# A minibinder at the surface of a YjaA family protein

The starting design is a 72-residue minibinder that lays a short strand and two helices against its target, a YjaA family stress response protein from Enterobacteriaceae.

Starting design: RIREVTPDDMSKPSSDEDLEITYSIYQVMEEQLIEILKDPNDPIFTEEEKQEHYEQFRIRFRLFLKAAKKFQ

Target: MGILYLTITKNRMCLRNLRTGQEVMGHGTFSNQRILIGAFFIAEKVLRDLVMQVEPLRWWDKFIRLRRYDVVIDVLELNEGGLSEVEERAIMEVVAGGTAMRYHRLVISCVSQPRSDDAVRALLTQGRA

Predicted starting complex, target first:
Amino acid sequence: MGILYLTITKNRMCLRNLRTGQEVMGHGTFSNQRILIGAFFIAEKVLRDLVMQVEPLRWWDKFIRLRRYDVVIDVLELNEGGLSEVEERAIMEVVAGGTAMRYHRLVISCVSQPRSDDAVRALLTQGRA
Amino acid sequence: RIREVTPDDMSKPSSDEDLEITYSIYQVMEEQLIEILKDPNDPIFTEEEKQEHYEQFRIRFRLFLKAAKKFQ
Repeated sequence: MGILYLTITKNRMCLRNLRTGQEVMGHGTFSNQRILIGAFFIAEKVLRDLVMQVEPLRWWDKFIRLRRYDVVIDVLELNEGGLSEVEERAIMEVVAGGTAMRYHRLVISCVSQPRSDDAVRALLTQGRA
Repeated sequence: RIREVTPDDMSKPSSDEDLEITYSIYQVMEEQLIEILKDPNDPIFTEEEKQEHYEQFRIRFRLFLKAAKKFQ
């Protein structure tokens, strides 16, 4: 099972593929002063471009079932008091579009700084219980 | 707090509040997509990207509306 680790800050996403160790970063004008995800389709485009860099589709992927990932998402900014249900749903929709629904599950949270690979894996094991 | 979601979870409202939140977000997304689709000179999205975003969004919105009927 592939694992992708996404961190979101204002107008920026960083995506790490835990299988390969590849880490990529992208920018887009999807945030504003108060809202992390304001422009949904710009955010989707940023994420889609990052996913293609870390897990590029091969020509045969369209003829067999596409790979699915576990995706861990940490919001690093605009997270005072935690994420509201509206904010969580917005992020879920951006990731759904950005991965073309190619995920097994999403785990969404907020932290002050990025997690280590081991912490990401531990979070996924904890969620399976 | 940590939120875990599967593809099935996204289409199935869990409460009246969840249904309202999801519907309102889809309405905002639809408004944004319409504006993107209307602009032939959009500097950000190619025509291929516009169609891809439209098809993906339309599928999810349709699935949500179907599930919302059953929830009620």

The binder's strand pairs with the backbone of target L106 and I108, and the following loop passes target Y103 and M92. The first helix lies along target V86, R89 and E93 and reaches F40 and F41, while the second faces target E44, K45 and R48.

All structures and binding effects here come from computation, not experiment. Each variant makes one or more swaps in the parent sequence, meaning the best design so far.

## 1. Position 10

How does M to F at position 10 compare with the starting design?

It probably outperforms it, and becomes the parent sequence. This loop residue keeps its backbone hydrogen bond to target R89 and its packing against M92 and E93, while the ring adds packing against R89, A96 and M101. Fuller coverage of this partly nonpolar patch plausibly explains the gain.

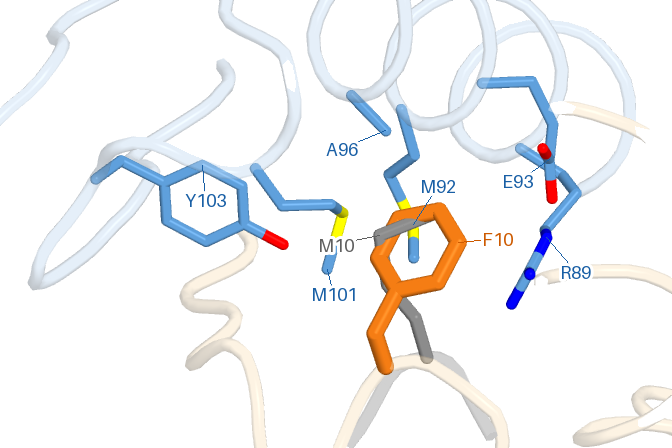
M to F at position 10, with the old side chain gray, the new one orange, and target R89, M92, E93, A96 and M101 blue. Only one of the repeated predictions is pictured each time, with dashes for its possible hydrogen bonds; the description keeps to bonds found in a majority of the models.

## 2. Position 26

True or false: does Y to L at position 26 strengthen binding?

False; predicted binding is essentially unchanged, and the parent sequence stays. Leucine gives up tyrosine's hydrogen bonds from the first helix to target R89 and E93 but still rests against E93. Those bonds appear dispensable with leucine here.

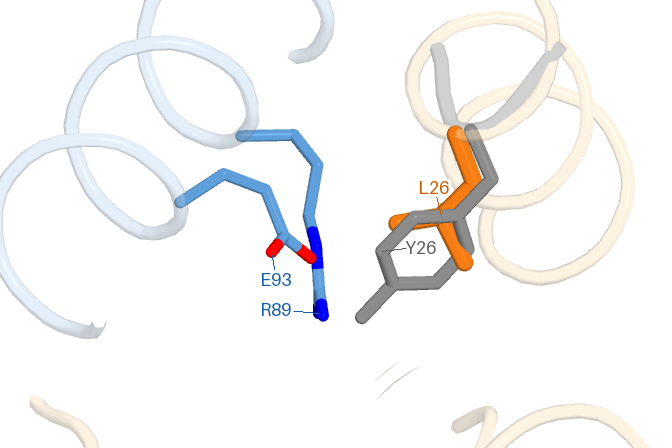
Y to L at position 26, with target R89 and E93.

## 3. Position 45

What does F to D at position 45 do to binding?

It leaves modelled binding about the same and is not kept. In the loop between the helices, phenylalanine lies against target F41, I42 and K45. Aspartate instead forms salt bridges with K45 and R48, while binder E52 loses its own to R48. The gains and losses may cancel.

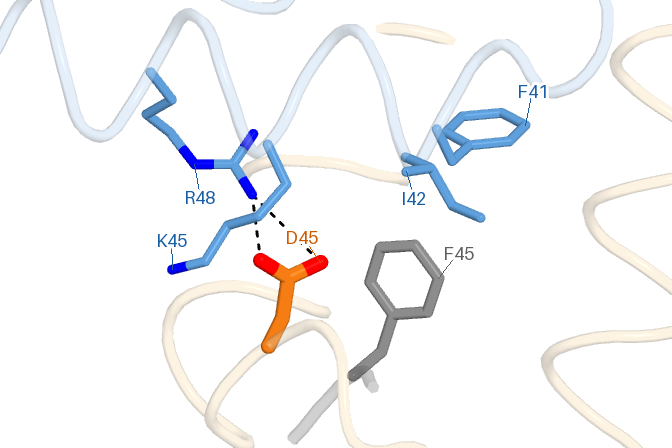
F to D at position 45, with target F41, I42, K45 and R48.

## 4. Position 28

Suppose V to I at position 28 were introduced. What would happen to binding?

Probably little at all, so valine stays. Either side chain reaches from the first helix to target F40, and the extra carbon finds no new partner.

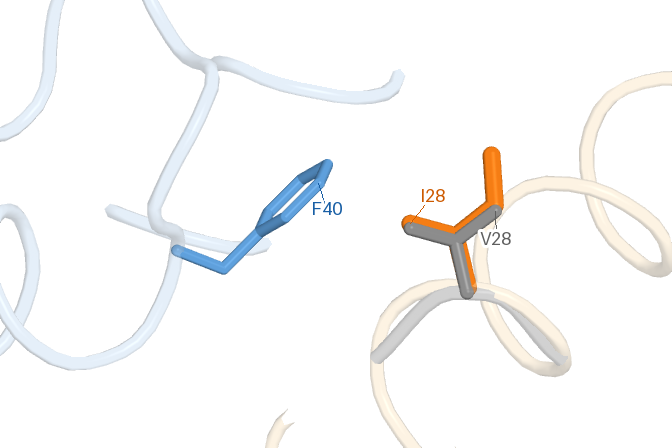
V to I at position 28, with target F40.

## 5. Positions 22 and 32

Would T to Y at position 22 with Q to W at position 32 improve the binder?

No, the prediction is a setback, and neither swap is kept. Position 22 touches target R89 either way. Tryptophan lies against target A39, F41 and I42 but loses glutamine's hydrogen bonds to the backbone of G38 and F40. Leaving those polar groups unpaired may be costly, though the swaps are not tested separately.

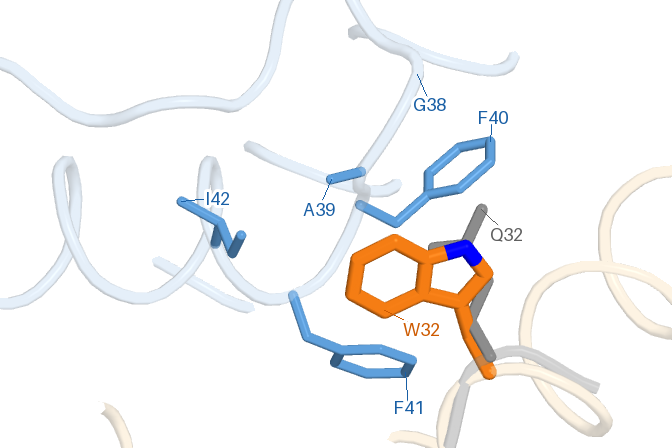
Q to W at position 32, with target G38, A39, F40, F41 and I42.

## 6. Position 5

With V to E at position 5, does the binder hold on any differently?

Not really; the predicted hold is much as before, and valine stays. Glutamate preserves both the contact with target M92 and the strand pairing with L106. That pairing uses backbone atoms, which may explain the tolerance.

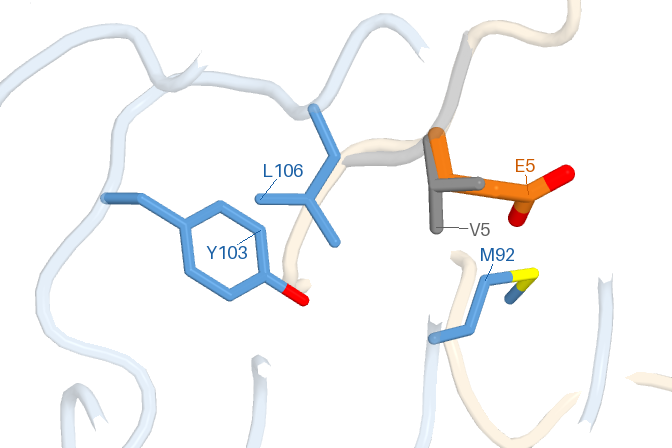
V to E at position 5, with target M92, Y103 and L106.

## 7. Positions 5 and 25

How does V to F at position 5 with I to V at position 25 compare with the parent sequence?

It probably underperforms and is set aside. The new ring adds contacts with target E88, R89, L106 and I108, while valine still meets F40 and R89. However, binder F10 loses its hydrogen bond and packing with target R89. The two rings may compete for space, although the smaller residue at 25 could contribute.

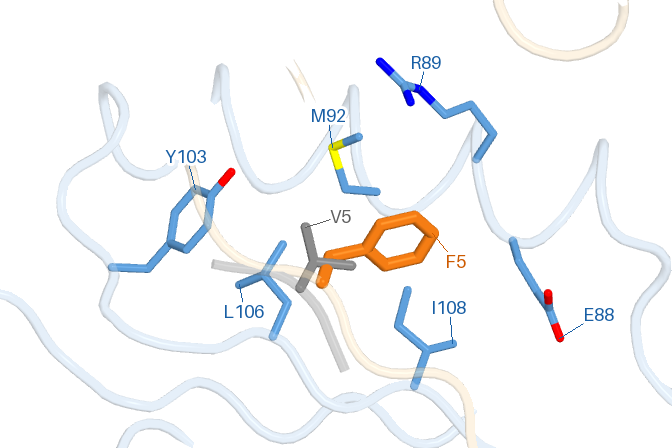
V to F at position 5, with target E88, R89, M92, L106 and I108.

## 8. Positions 7 and 22

True or false: does P to S at position 7 with T to Y at position 22 strengthen binding?

False; computed binding hardly changes, and neither swap is kept. Unlike proline, serine has a backbone NH to donate. It pairs with the backbone of target H104 and also hydrogen bonds to R68 and the backbone of Y103. Position 22 stays against target R89. Binder F10 shifts from target M101 toward Y103 and L106, possibly offsetting the new bonds.

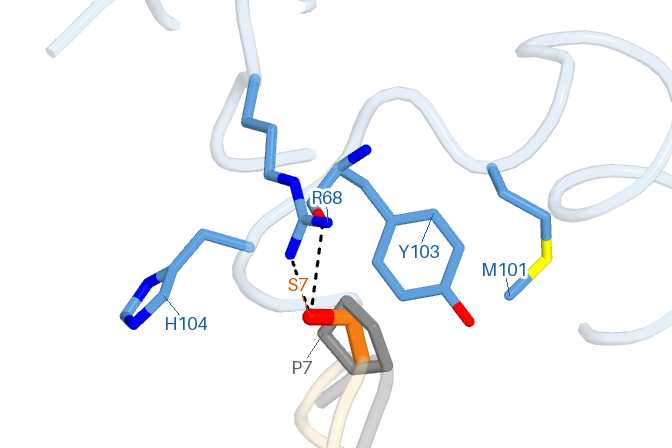
P to S at position 7, with target R68, M101, Y103 and H104.

## 9. Positions 21 and 26

What do I to L at position 21 and Y to F at position 26 do to binding?

They greatly impair predicted binding and are dropped. Leucine still meets target E85 and V86. Phenylalanine stays against target E93 but lacks the hydroxyl that bonds to R89 and E93. Variant 2 loses those same bonds without a penalty, so the contacts do not explain this large decline.

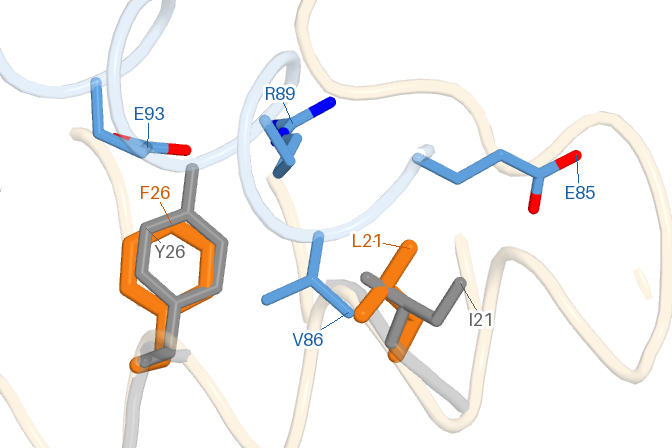
I to L at position 21 and Y to F at position 26, with target E85, V86, R89 and E93.

## 10. Positions 5 and 7

Suppose V to M at position 5 and P to L at position 7 were introduced. How would binding respond?

It would probably change little, so the parent sequence stands. Methionine repeats valine's contacts with target M92 and L106. Leucine keeps target Y103, reaches M101 and pairs with the backbone of H104. That pairing evidently does not guarantee a gain.

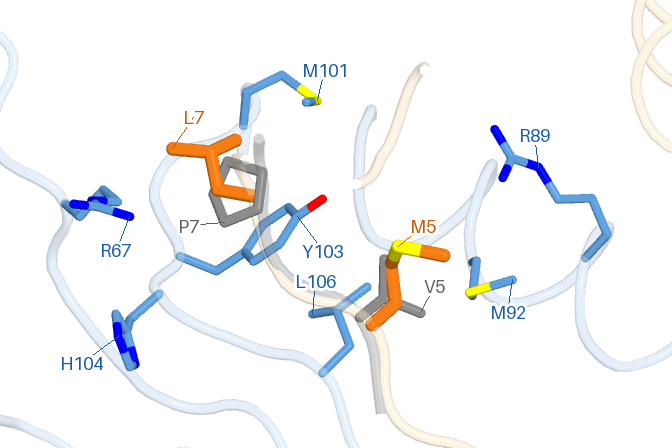
V to M at position 5 and P to L at position 7, with target M92, M101, Y103, H104 and L106.

## 11. Position 3

Would R to I at position 3 improve on the parent sequence?

No, it is predicted to be a lateral change, and arginine stays. The strand loses a salt bridge to target E88 but also sheds a positive charge near R89. Isoleucine nestles against target E88 and I108 with the backbone pairing intact, so the effects may balance.

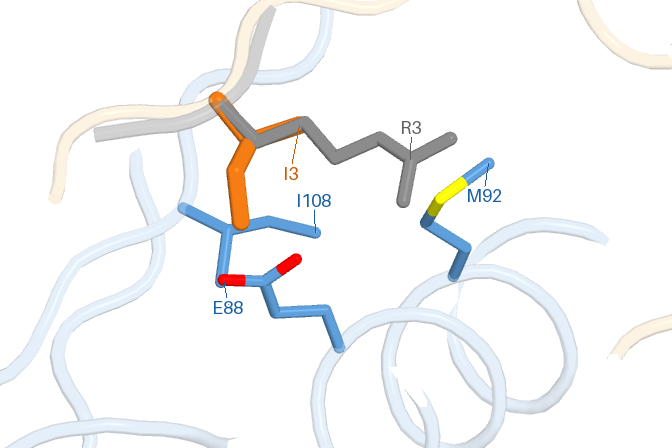
R to I at position 3, with target E88, M92 and I108.

## 12. Positions 26 and 29

With Y to V at position 26 and M to I at position 29, does the binder hold on any differently?

Yes, its modelled hold is far weaker, and both swaps are dropped. Valine loses the hydrogen bonds to target R89 and E93 and only grazes E93. Isoleucine retains methionine's partners, target F40, F41 and E93. Lost packing may matter, as may placing two beta-branched residues in a helix, but neither swap is isolated.

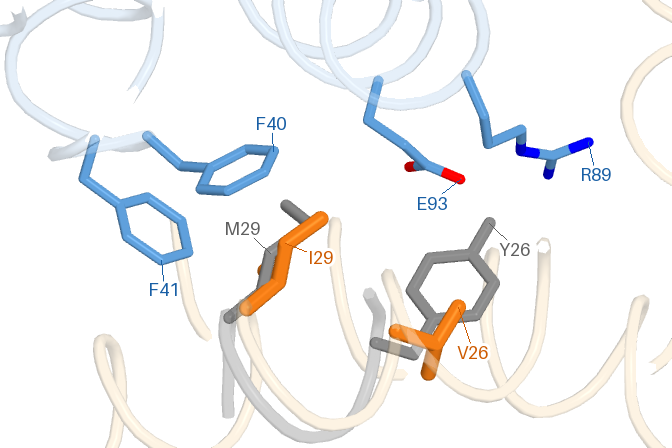
Y to V at position 26 and M to I at position 29, with target F40, F41, R89 and E93.

## 13. Positions 2 and 45

How does I to V at position 2 with F to G at position 45 compare with the parent sequence?

It probably matches it and is not adopted. Position 2 trades packing against target R128 for glancing contacts with V107, I108, S109 and L123. Glycine gives up target F41, I42 and K45. Binder I44 shifts onto target F41 and binder D8 forms a salt bridge with target R67, perhaps compensating.

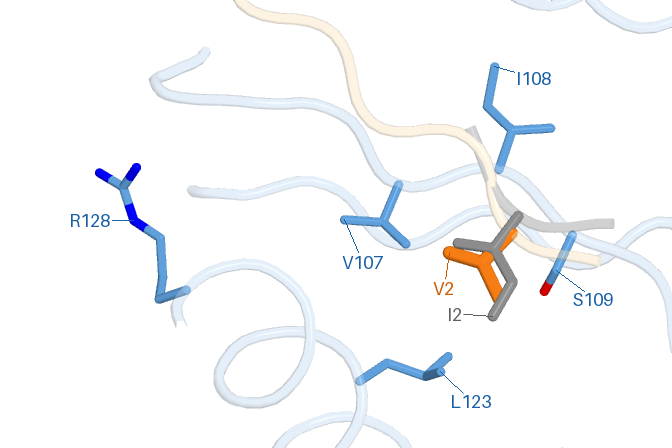
I to V at position 2, with target V107, I108, S109, L123 and R128.

## 14. Position 10

True or false: does F to D at position 10 strengthen binding?

False; predicted binding gets much weaker, and phenylalanine stays. Aspartate gains a salt bridge to target R89 and a hydrogen bond to Y103, but loses all the ring's packing and puts a negative charge beside E93. Binder Y26 also loses its bond to target R89. Together with variant 1, this suggests the site rewards nonpolar bulk over charge pairing.

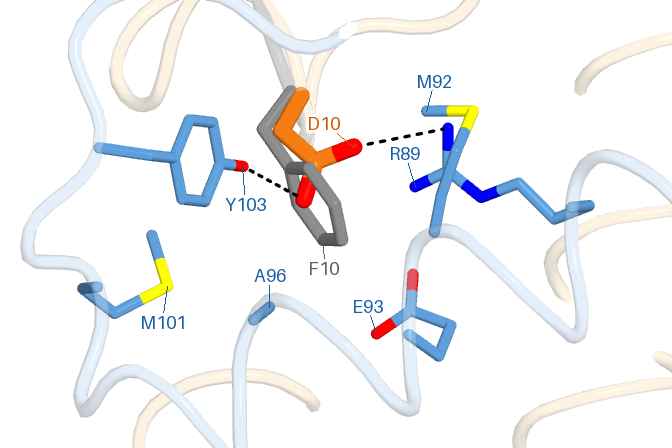
F to D at position 10, with target R89, M92, E93, A96, M101 and Y103.

## 15. Positions 7 and 8

What do P to N at position 7 and D to E at position 8 do to binding?

They enhance predicted binding, and both enter the parent sequence. Where proline simply rests on target Y103, asparagine lies against R67, Y103 and H104 and hydrogen bonds to the backbones of M101, Y103 and H104. Position 8 goes from no lasting contact to brushing target R67. An amide suits exposed backbone, so asparagine's network is a plausible cause, but the credit belongs to the pair.

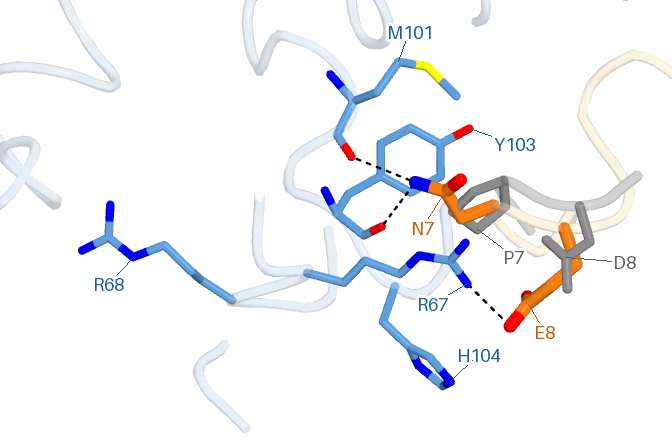
P to N at position 7 and D to E at position 8, with target R67, M101, Y103 and H104.

## 16. Position 4

Suppose E to D at position 4 were introduced. What would happen to binding?

Probably very little, and glutamate stays. The shorter acid keeps the strand's salt bridge to target R105 but no longer reaches V107, while binder R1 gains a salt bridge to target E85. Either acid seems adequate.

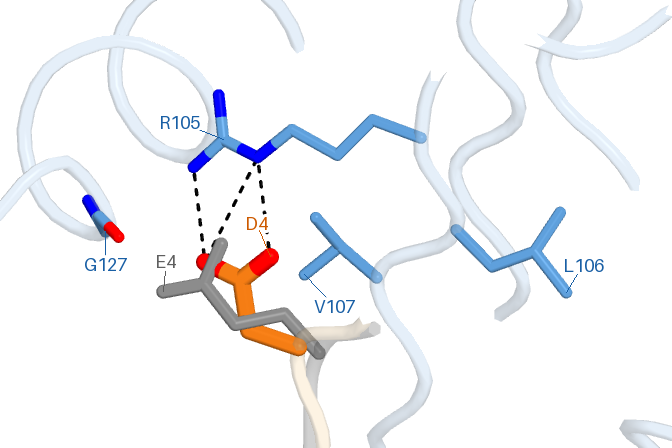
E to D at position 4, with target R105 and V107.

## 17. Positions 17 and 60

Would E to D at position 17 with R to S at position 60 improve the binder?

No, the computed result is a sideways step, and neither swap is kept. Aspartate has only slight contact with target E85, perhaps easing repulsion. Serine loses arginine's salt bridge to target E93 and its packing against A96 and M101, while binder Q56 gains a hydrogen bond to the backbone of target G97. These changes may offset one another.

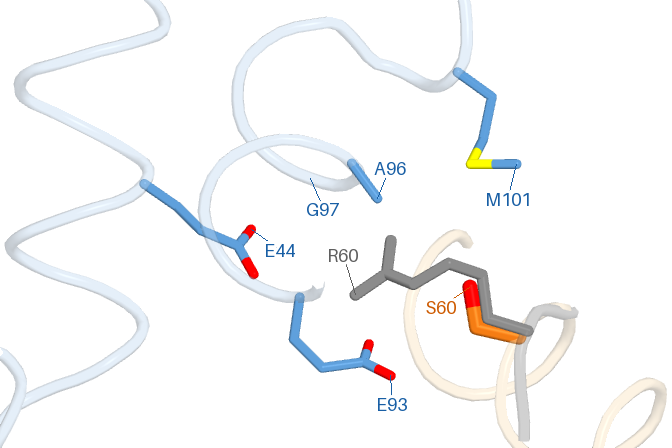
R to S at position 60, with target E93, A96, G97 and M101.

## 18. Positions 3 and 25

With R to K at position 3 and I to V at position 25, does the binder hold on any differently?

Not really; the expected hold is about the same, so the parent sequence stands. Lysine keeps the backbone pairing with target I108 but loses the E88 salt bridge, the M92 contact and the close approach to positive R89. Valine retains target F40 and R89 while losing V86 and A90. Its tolerance here hints that phenylalanine at position 5 is the greater burden in variant 7.

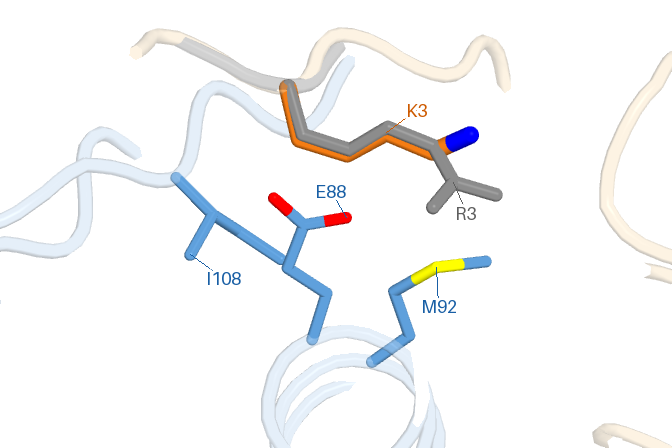
R to K at position 3, with target E88, M92 and I108.

## 19. Positions 7 and 60

How does N to T at position 7 with R to D at position 60 compare with the parent sequence?

It probably underperforms by a wide margin and is dropped. Threonine keeps the bonds to the backbone of target Y103 and H104 but loses the M101 bond and the packing against R67 and H104. Aspartate loses arginine's contacts with target E93, A96 and M101, and binder H53 loses its bond to target E44. Since variant 17 tolerates serine at 60, an acid facing target E44 and E93 may be unfavorable, though the thinner network at 7 could also matter.

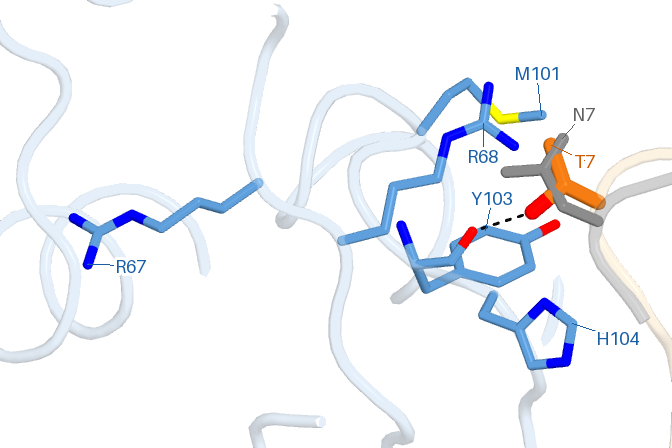
N to T at position 7, with target R67, M101, Y103 and H104.

## The resulting design

The best design is variant 15, carrying M to F at position 10, P to N at position 7 and D to E at position 8. It is predicted to bind far better than the starting design, and its interface is modelled with confidence.

Final design: RIREVTNEDFSKPSSDEDLEITYSIYQVMEEQLIEILKDPNDPIFTEEEKQEHYEQFRIRFRLFLKAAKKFQ

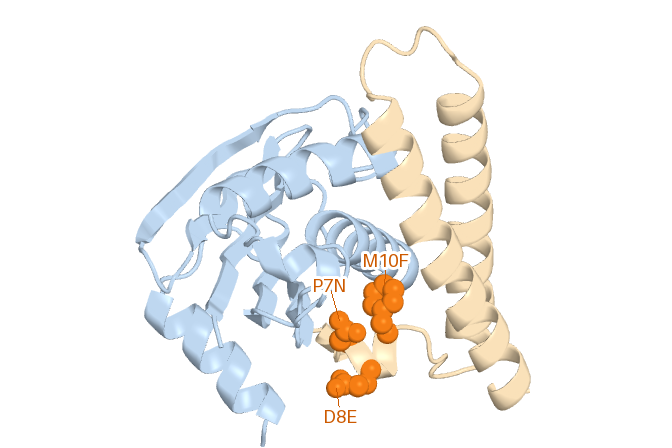
The final complex, with the target pale blue, the binder pale orange and the side chains that differ from the start as orange spheres.

## What this target wants

The predictions favor a large nonpolar side chain at binder position 10, with phenylalanine covering target M92, A96 and M101. They also favor N7 together with E8, the asparagine bonding to the target's backbone around Y103.

The binder's strand pairs with target L106 and I108 through its backbone and accepts several side chains at positions 3 to 5. Along the first helix, the predictions support keeping nonpolar I21 and M29, tyrosine or leucine at 26 against target E93, and a Q32 amide that bonds to the target's backbone, although most of this evidence comes from paired swaps. Binder position 45 is permissive.

The clearest thing to avoid is aspartate at binder position 10. Predicted binding also falls sharply with the binder pairs L21 and F26, V26 and I29, or T7 and D60, and less steeply with Y22 and W32 or F5 and V25. Extra contacts alone are not enough: the favored designs add packing and hydrogen bonds in the loop after the strand while preserving the main contacts of the helices.